Editing a nanobody against a cupin domain protein

The target is a cupin domain protein from Pseudomonadota, and the binder is a nanobody, a single antibody domain; residues are numbered straight along each chain as shown.

Target sequence: MLSFSKAHQAVTAAVAVIAFAAAGAHAETAPDPAAGITRTMLQRYAIPGSDQEMRMDLIVFPPGAASPLHHHPVAGLNYFLEGTAESAYGDEAPRLYHAGESLQDRVAIPHTLFRNADQRAVLRFLIFYTVKVGQPYLVVP

Starting nanobody: QVQLQESGGGLVQAGGSLRLSCAASGSISSYLGVGWYRQAPGKQREFVAISMGGKTYYAGSVKGRFTISRDNAKNTVYLQMNSLEPEDTAVYYCNVFDDVNYYWGQGTQVTVSA

Co-folded model of the target and the binder:
């Protein structure tokens, strides 16, 4: 019987830390609010007969962390596992999302706010999405 | 790769107005969107205005005072800045973006004196 840890090691070969690095020429020592955010691809499934694939990622935001403004080429389905997210699109009012809730990402609109609303607890959530092979799930400035 | 060149920055008194322009070397209508960002010393670069999906979006601090527009025939993006305040002092960057990347200009300095 295969151990769960060995299978996960093979799947998690690429842990992407989303670090919103300051621009090189004008970089200051300002704190990076995205520091420590991790994205781990848990599963990937190439769709037969298509140039698309399904992905399932685990995202972890340290306390108080925030993603930069971004947009999504495709709508992802988010399910919150732990903690509290605050999210807003465009100039709409922010909404809070807690463990057990879900959020469908929107396309063709900037995701202007997405952060861990808690200064002491982590935010953890799953995201499921389908993209063309090689296409990013989100695009950041 | 498209190249972007901002112009129109400078020194202005509080309460004044400036219009920034961003000339693109290629067609801006082929991109998903265009935007303006700014960076003040010691701060992260922040969103100012985005035109995307036929709509415009503004940071709360500039809404009602700034207007993004574009002229696709001239491949130019604009930012009209009215009722300027000292906290608007920053380097302003234009961009265009698609589903893969953002493409940036070099920035233009805006300084608002009290």

Every structure and every verdict on binding here comes from computation, with nothing measured in a laboratory.

Round one is a single edit in CDR3, the longest of the nanobody's three binding loops: Asn101→Arg. In the starting design, which is our first baseline, Asn101 only grazes the target's Val139. With arginine there, predicted binding is stronger, so Arg101 is carried forward. The new side chain still makes only light contact with Val139, and two neighbors, Ile50 and Tyr102, each lose a packing contact. The contacts don't explain the gain.

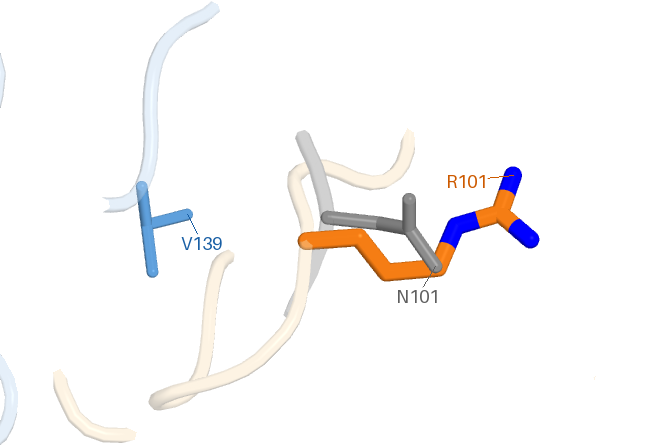
The edit Asn101→Arg, with the old side chain in gray, the new one in orange and the target's Val139 in blue. Only one of the repeated predictions is pictured each time, with dashes for its possible hydrogen bonds; the text goes by what most predictions agree on, which may be fewer bonds.

Round two makes three edits to that baseline: Met52→Phe in CDR2, and Asp99→Leu and Val100→Glu in CDR3. Met52 packs against the target's His71, Ala108 and Ile109. Asp99 rests on Pro73, and Val100 lightly touches Pro136 and Val139. Predicted binding is much weaker, and the baseline stands. The model finds no placement it trusts, so there are no new contacts to read. One plausible factor is Glu100, which would put a charge beside a proline and a valine, but the three edits can't be separated here.

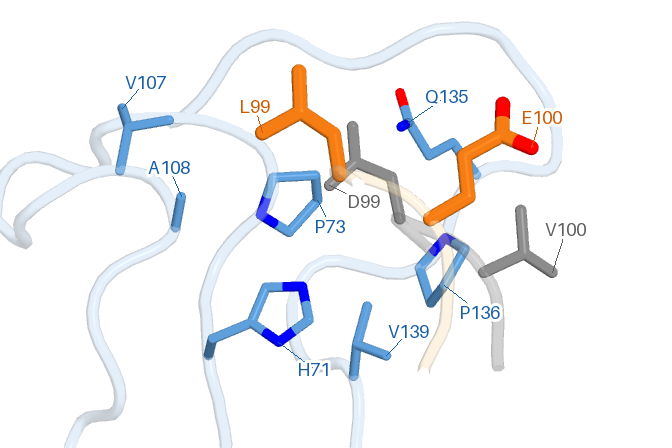
The edits Asp99→Leu and Val100→Glu, shown near the target's His71, Pro73, Pro136 and Val139.

Round three is as small as an edit gets: Tyr102→Phe, in CDR3, which removes one hydroxyl group. Tyr102 packs on the target's Val139, Val140 and Pro141. The change is computed to be highly unfavorable, and Tyr102 stays. Phenylalanine keeps the aromatic ring, so the hydroxyl probably matters. Still, the baseline's contacts show no hydrogen bond from this residue, and the variant has no reliable pose, so the reason remains open.

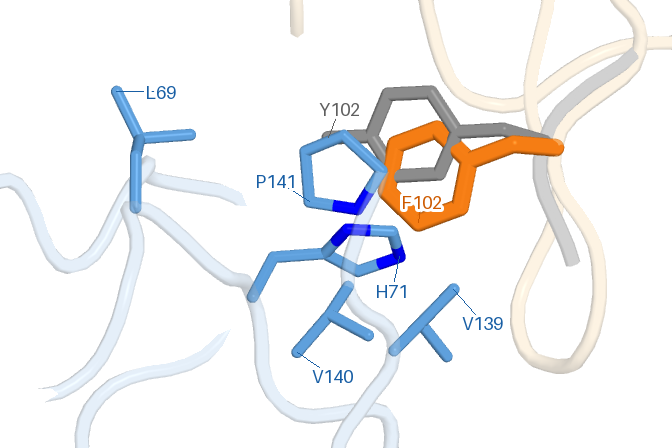
The edit Tyr102→Phe, with the variant laid onto the earlier design's pose, near the target's Val139, Val140 and Pro141.

Round four combines Met52→Phe in CDR2 with Phe97→Glu and Asp99→Leu in CDR3. Met52 and Asp99 have the contacts we've met, on His71, Ala108 and Ile109 for the first and Pro73 for the second. Phe97 packs on the target's His71. Predicted binding is again much weaker, and none of the three is kept. No confident arrangement emerges. Phe52 and Leu99 have now appeared together in two poor rounds, which leaves open whether one or both are to blame.

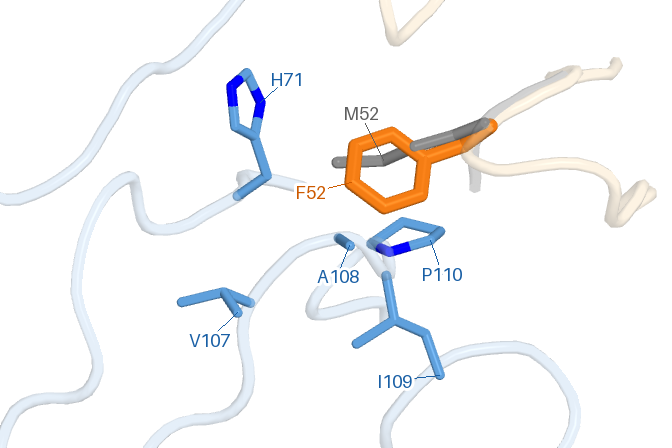
The edit Met52→Phe, with the variant laid onto the earlier design's pose, near the target's His71, Ala108, Ile109 and Pro110.

Round five tests one of those alone: Asp99→Leu, at the CDR3 position that packs on the target's Pro73. On its own it is computed to be highly unfavorable, so Asp99 remains. This time there is a pose to inspect. Leu99 still packs on Pro73, and its backbone hydrogen-bonds to His71. Elsewhere, Met52 loses His71, Ile50 trades Leu69 for Pro110, and Tyr57 lets go of Pro110. Since the contact with Pro73 survives, the likelier cost is the lost negative charge near a histidine.

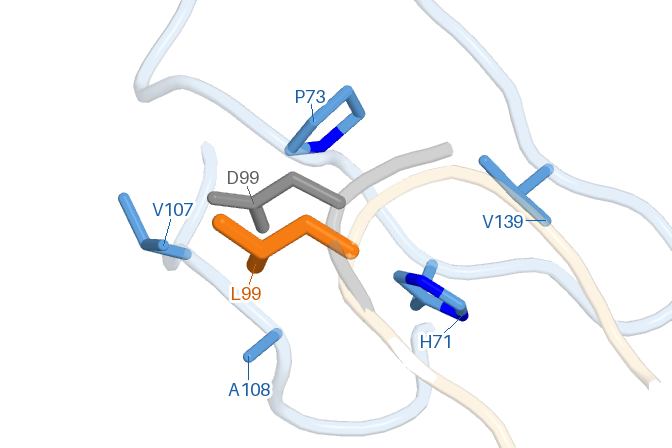
The edit Asp99→Leu, shown near the target's His71, Pro73 and Val139.

Round six keeps to the same position with a larger side chain: Asp99→Phe, again replacing the residue that sits on the target's Pro73. Predicted binding drops sharply, and the baseline is unchanged. The model offers no trustworthy pose. Leucine and phenylalanine differ in size and shape but share one feature, the absence of charge, which fits the inference from the previous round.

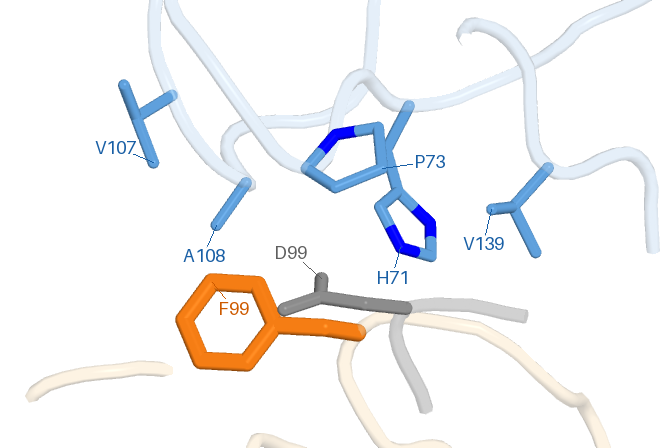
The edit Asp99→Phe, shown near the target's His71, Pro73 and Val139.

Round seven brings back two familiar edits without touching Asp99: Met52→Phe in CDR2 and Phe97→Glu in CDR3, together with Arg101→Asn, which restores the starting residue. Met52 packs on the target's His71, Ala108 and Ile109, Phe97 on His71, and Arg101 brushes Val139. Predicted binding is about the same, so the baseline isn't replaced. The pose, however, shifts. Phe52 keeps Met52's contacts and adds Pro110. Glu97 hydrogen-bonds to His71 and packs on Leu69, His70 and His71. Asn101 grazes Leu138. An acidic side chain beside histidines is reasonable chemistry, though here it brings no net gain.

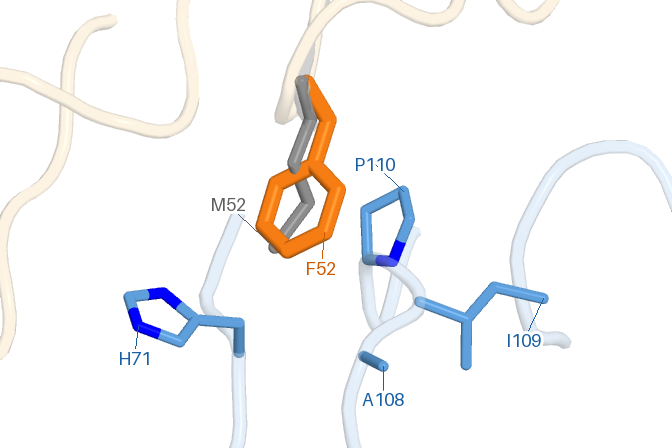
The edit Met52→Phe, with the old binder laid onto the new pose, near the target's His71, Ala108, Ile109 and Pro110.

Round eight is a gentle edit in CDR3: Val100→Ile, one extra carbon on a residue that lightly touches the target's Pro136 and Val139. It is computed to be neither favorable nor unfavorable, and Val100 stays. Isoleucine makes the same light contacts, as might be expected when one greasy side chain replaces another of similar shape.

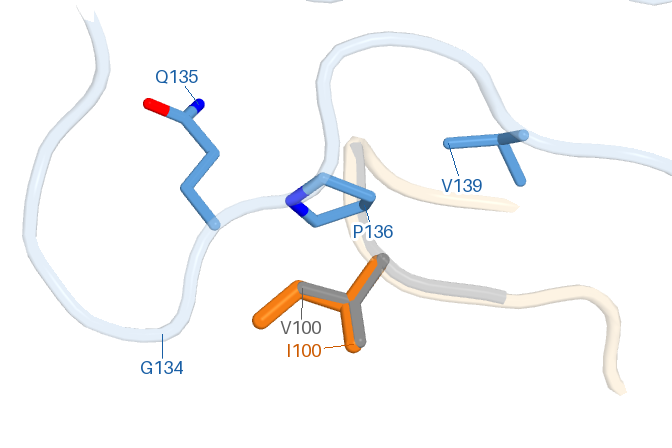
The edit Val100→Ile, shown near the target's Pro136 and Val139.

Round nine pairs Asp99→Leu and Val100→Glu in CDR3 with Ile28→Leu in CDR1. Ile28 has no steady contact with the target; Asp99 packs on Pro73, and Val100 skims Pro136 and Val139. Predicted binding is much weaker, and all three are dropped. There is no dependable pose. Leu99 was already unfavorable alone, so it probably accounts for much of this, while the shares of Glu100 and Leu28 can't be told apart.

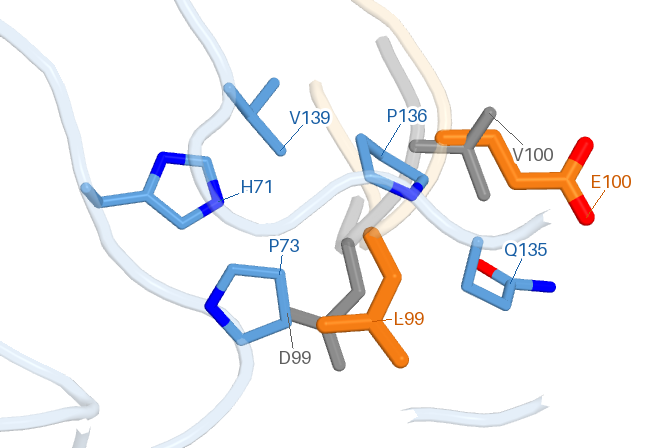
The edits Asp99→Leu and Val100→Glu, with the variant laid onto the earlier design's pose, near the target's His71, Pro73, Pro136 and Val139.

Round ten changes three aromatic residues: Tyr57→Ile in CDR2, and Phe97→Tyr and Tyr102→Phe in CDR3. Tyr57 packs on the target's Gly90, Ile109 and Pro110, Phe97 on His71, and Tyr102 on Val139, Val140 and Pro141. The set is computed to be highly unfavorable, and the baseline holds. No pose is reliable enough to read. Phe102 did as badly by itself, so it is a likely contributor; Ile57 and Tyr97 remain untested on their own.

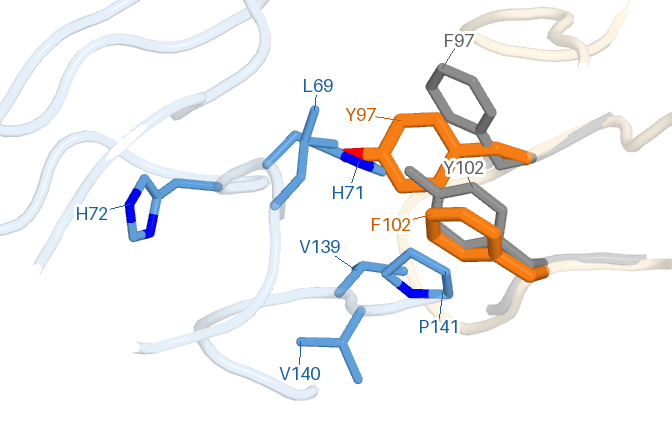
The edits Tyr102→Phe and Phe97→Tyr, with the variant laid onto the earlier design's pose, near the target's His71, Val139, Val140 and Pro141.

Round eleven has Met52→Phe in CDR2 with Asn95→Ala and Phe97→Glu in CDR3, and Arg101 stays in place. Met52 and Phe97 have their usual contacts around the target's His71, while Asn95 has no steady contact. Predicted binding is stronger, and all three edits join the baseline. The pose shifts much as in round seven: Phe52 reaches Pro110 as well as His71, Ala108 and Ile109, and Glu97 hydrogen-bonds to His71. Ala95 now packs on Leu69, where a small apolar side chain plausibly suits a greasy neighbor. The gain still belongs to the set, since no edit was isolated.

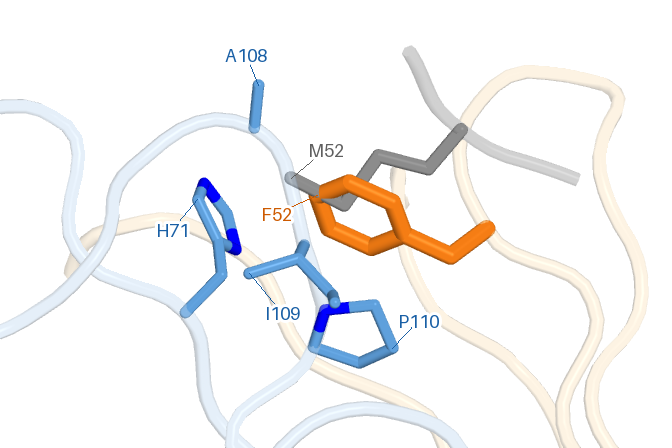
The edit Met52→Phe, shown near the target's His71, Ala108, Ile109 and Pro110.

Round twelve works from this new baseline, with Tyr58→Arg in CDR2 and Glu97→Lys and Asp99→Phe in CDR3. Tyr58 barely reaches the target's Asp91. Glu97 bonds to His71, and in the shifted pose Asp99 does too, while still packing on Pro73. Predicted binding is far weaker, and nothing is carried forward. The model can't place the variant with confidence. Two acids beside His71 are lost at once, one of them to a positive charge, which is a likely source of trouble.

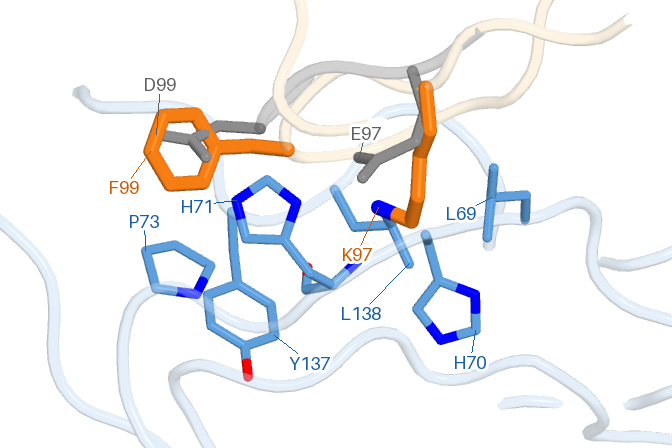
The edits Asp99→Phe and Glu97→Lys, with the variant laid onto the earlier design's pose, near the target's His70, His71 and Pro73.

Round thirteen stays within CDR3: Ala95→Val, Asp99→Ala and Tyr102→Arg. Ala95 packs on the target's Leu69, and Asp99 bonds to His71 and rests on Pro73. Tyr102, in this pose, hydrogen-bonds to Asp32 and packs on Pro68. The combination is computed to be highly unfavorable, so the baseline stays. No firm pose comes back. Alanine can't replace the charge or side-chain hydrogen bonding of Asp99, which may be part of the loss.

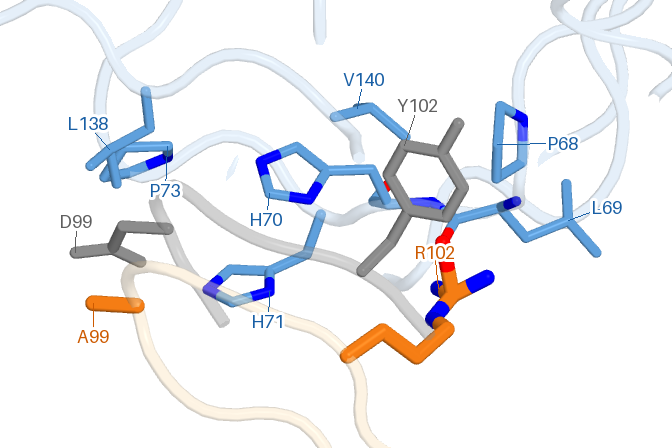
The edits Tyr102→Arg and Asp99→Ala, shown near the target's Pro68, His71 and Pro73.

Round fourteen takes one edit from each loop: Gly33→Lys in CDR1, Tyr58→Glu in CDR2 and Asp99→Tyr in CDR3. Gly33 just touches the target's Leu69, Tyr58 just touches Asp91, and Asp99 holds His71 and Pro73. Predicted binding is much weaker, and the three are set aside. Again there is no pose to trust. Glu58 would face Asp91 with a like charge, one plausible penalty among several.

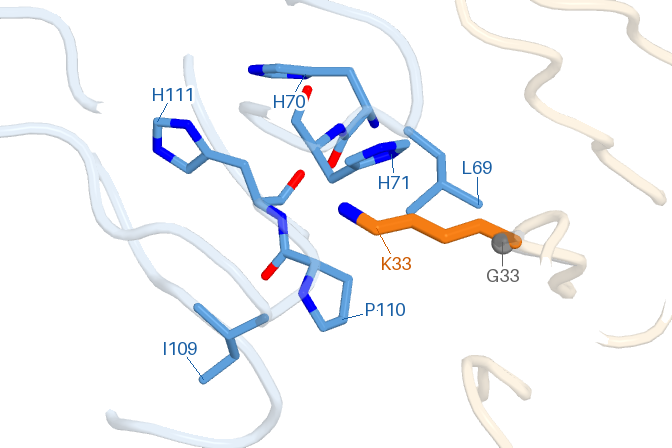
The edit Gly33→Lys, with the variant laid onto the earlier design's pose, near the target's Leu69, His71 and Pro110.

Round fifteen is a single edit in CDR3, Arg101→Asn, undoing the first round's change within the current baseline. Arg101 lightly touches the target's Val139. Predicted binding barely moves, and Arg101 is kept. Asn101 brushes Leu138 instead. With such thin contact either way, a small effect is unsurprising. It also hints that Ala95, rather than Arg101, separates round eleven from round seven.

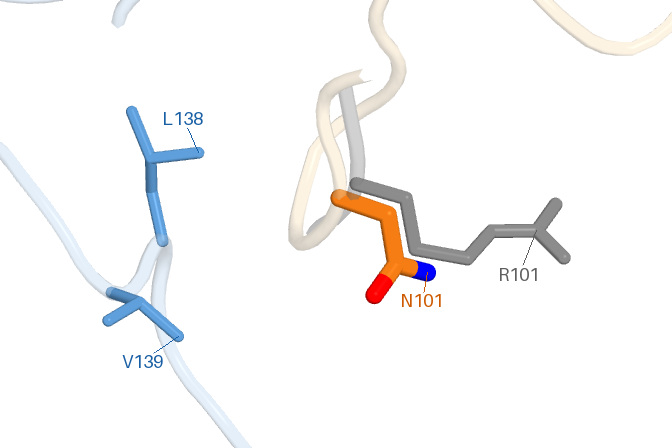
The edit Arg101→Asn, shown near the target's Leu138 and Val139.

Round sixteen puts Glu97→Pro, Asp99→Ser and Val100→Ser into CDR3. Glu97 and Asp99 both hydrogen-bond to the target's His71, and Val100 skims Pro136, Leu138 and Val139. Predicted binding falls steeply, leaving the baseline as it was. No contacts can be read with confidence. Both acids next to His71 are gone, a likely contributor, although proline's stiff backbone could also disturb the loop.

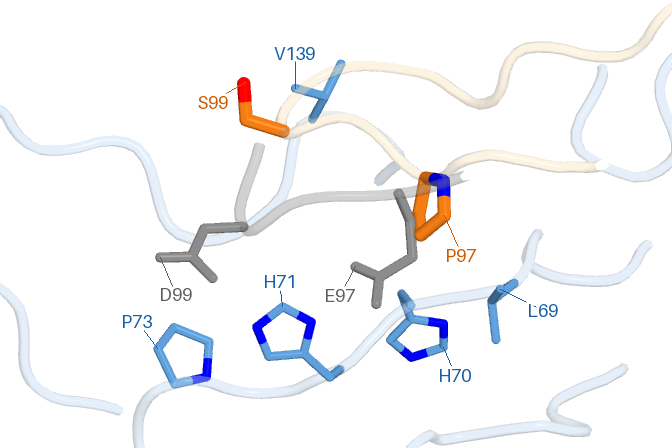
The edits Glu97→Pro and Asp99→Ser, with the variant laid onto the earlier design's pose, near the target's His70, His71 and Pro73.

Round seventeen combines Phe52→Trp in CDR2 with Asp98→Glu and Tyr102→Arg in CDR3. Phe52 packs on the target's His71, Ala108, Ile109 and Pro110; Asp98 barely meets His71; Tyr102 bonds to Asp32 and packs on Pro68. The trio is computed to be highly unfavorable and isn't kept. The model settles on no clear pose. Arginine could in principle pair with Asp32, but it gives up tyrosine's aromatic ring, and the larger Trp52 may fit poorly. The round can't say which matters more.

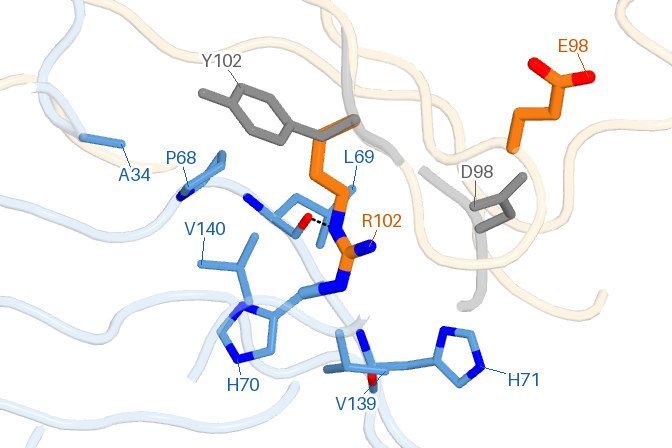
The edits Tyr102→Arg and Asp98→Glu, shown near the target's Pro68, His71 and Val139.

Round eighteen has Tyr57→Ile in CDR2 with Val100→Ile and Arg101→Lys in CDR3. Tyr57 packs on the target's Gly90, Asp91, Ile109 and Pro110, while Val100 and Arg101 make only light contacts around Val139. Predicted binding is much weaker, and the baseline stands. No pose earns confidence. Ile100 was neutral alone in the earlier pose, and Lys101 keeps the positive charge, so losing Tyr57's broad aromatic contact is the likelier problem, though unproven.

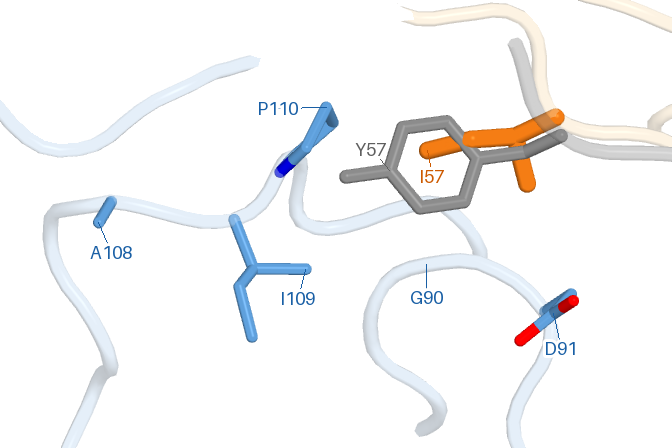
The edit Tyr57→Ile, shown near the target's Gly90, Asp91, Ile109 and Pro110.

That was the last round. The overall best is the design from round eleven, which differs from the start by Met52→Phe, Asn95→Ala, Phe97→Glu and Asn101→Arg. Its predicted binding is far stronger than the starting design's, and its modelled interface carries moderate confidence.

Final nanobody: QVQLQESGGGLVQAGGSLRLSCAASGSISSYLGVGWYRQAPGKQREFVAISFGGKTYYAGSVKGRFTISRDNAKNTVYLQMNSLEPEDTAVYYCAVEDDVRYYWGQGTQVTVSA

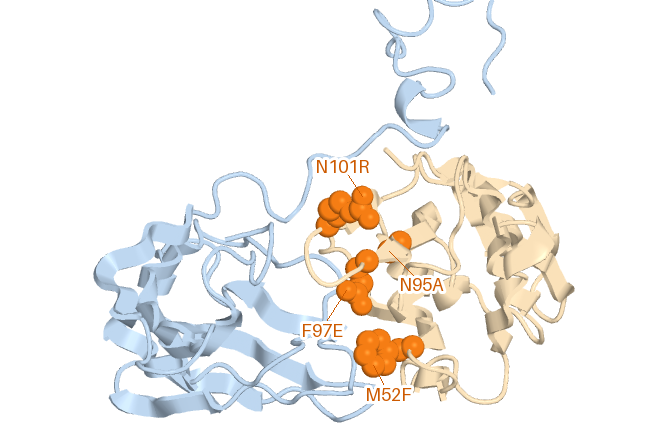
The whole final complex, with the target in pale blue, the nanobody in pale orange and the side chains that differ from the start as orange spheres.

So what does this target want from a binder? The predictions favor acidic side chains around the target's His71. Position 99 gives the clearest lesson: leucine and phenylalanine each fail alone, and alanine, serine and tyrosine fail in combinations, so aspartate is the residue to keep. At position 97, glutamate belongs to the best design and bonds to His71, while lysine, proline and tyrosine appear only in losing sets.

Position 102 favors tyrosine. Losing just its hydroxyl was costly, and arginine did poorly in company. In the final pose, Tyr102 bonds to the target's Asp32 and packs on Pro68.

Position 52 favors a greasy side chain against His71, Ala108, Ile109 and Pro110. Phenylalanine works there when Asp99 is intact, though it was never tested alone, and tryptophan failed only as part of a set. Tyr57 covers neighboring ground and is best left aromatic, with the same doubt. At position 95, small and apolar looks right beside Leu69.

The edge near Val139 is more forgiving. Position 100 accepts valine or isoleucine, while glutamate and serine there appear only in losing combinations. Position 101 accepts arginine or asparagine in the final pose, even though arginine helped at the start. In the framework, Lys63 forms a salt bridge with the target's Asp91 and was never varied, so leaving it alone is the cautious choice.

Above all, the predictions advise against trading away Asp99 or Tyr102, and against reading any combined result as a verdict on one residue.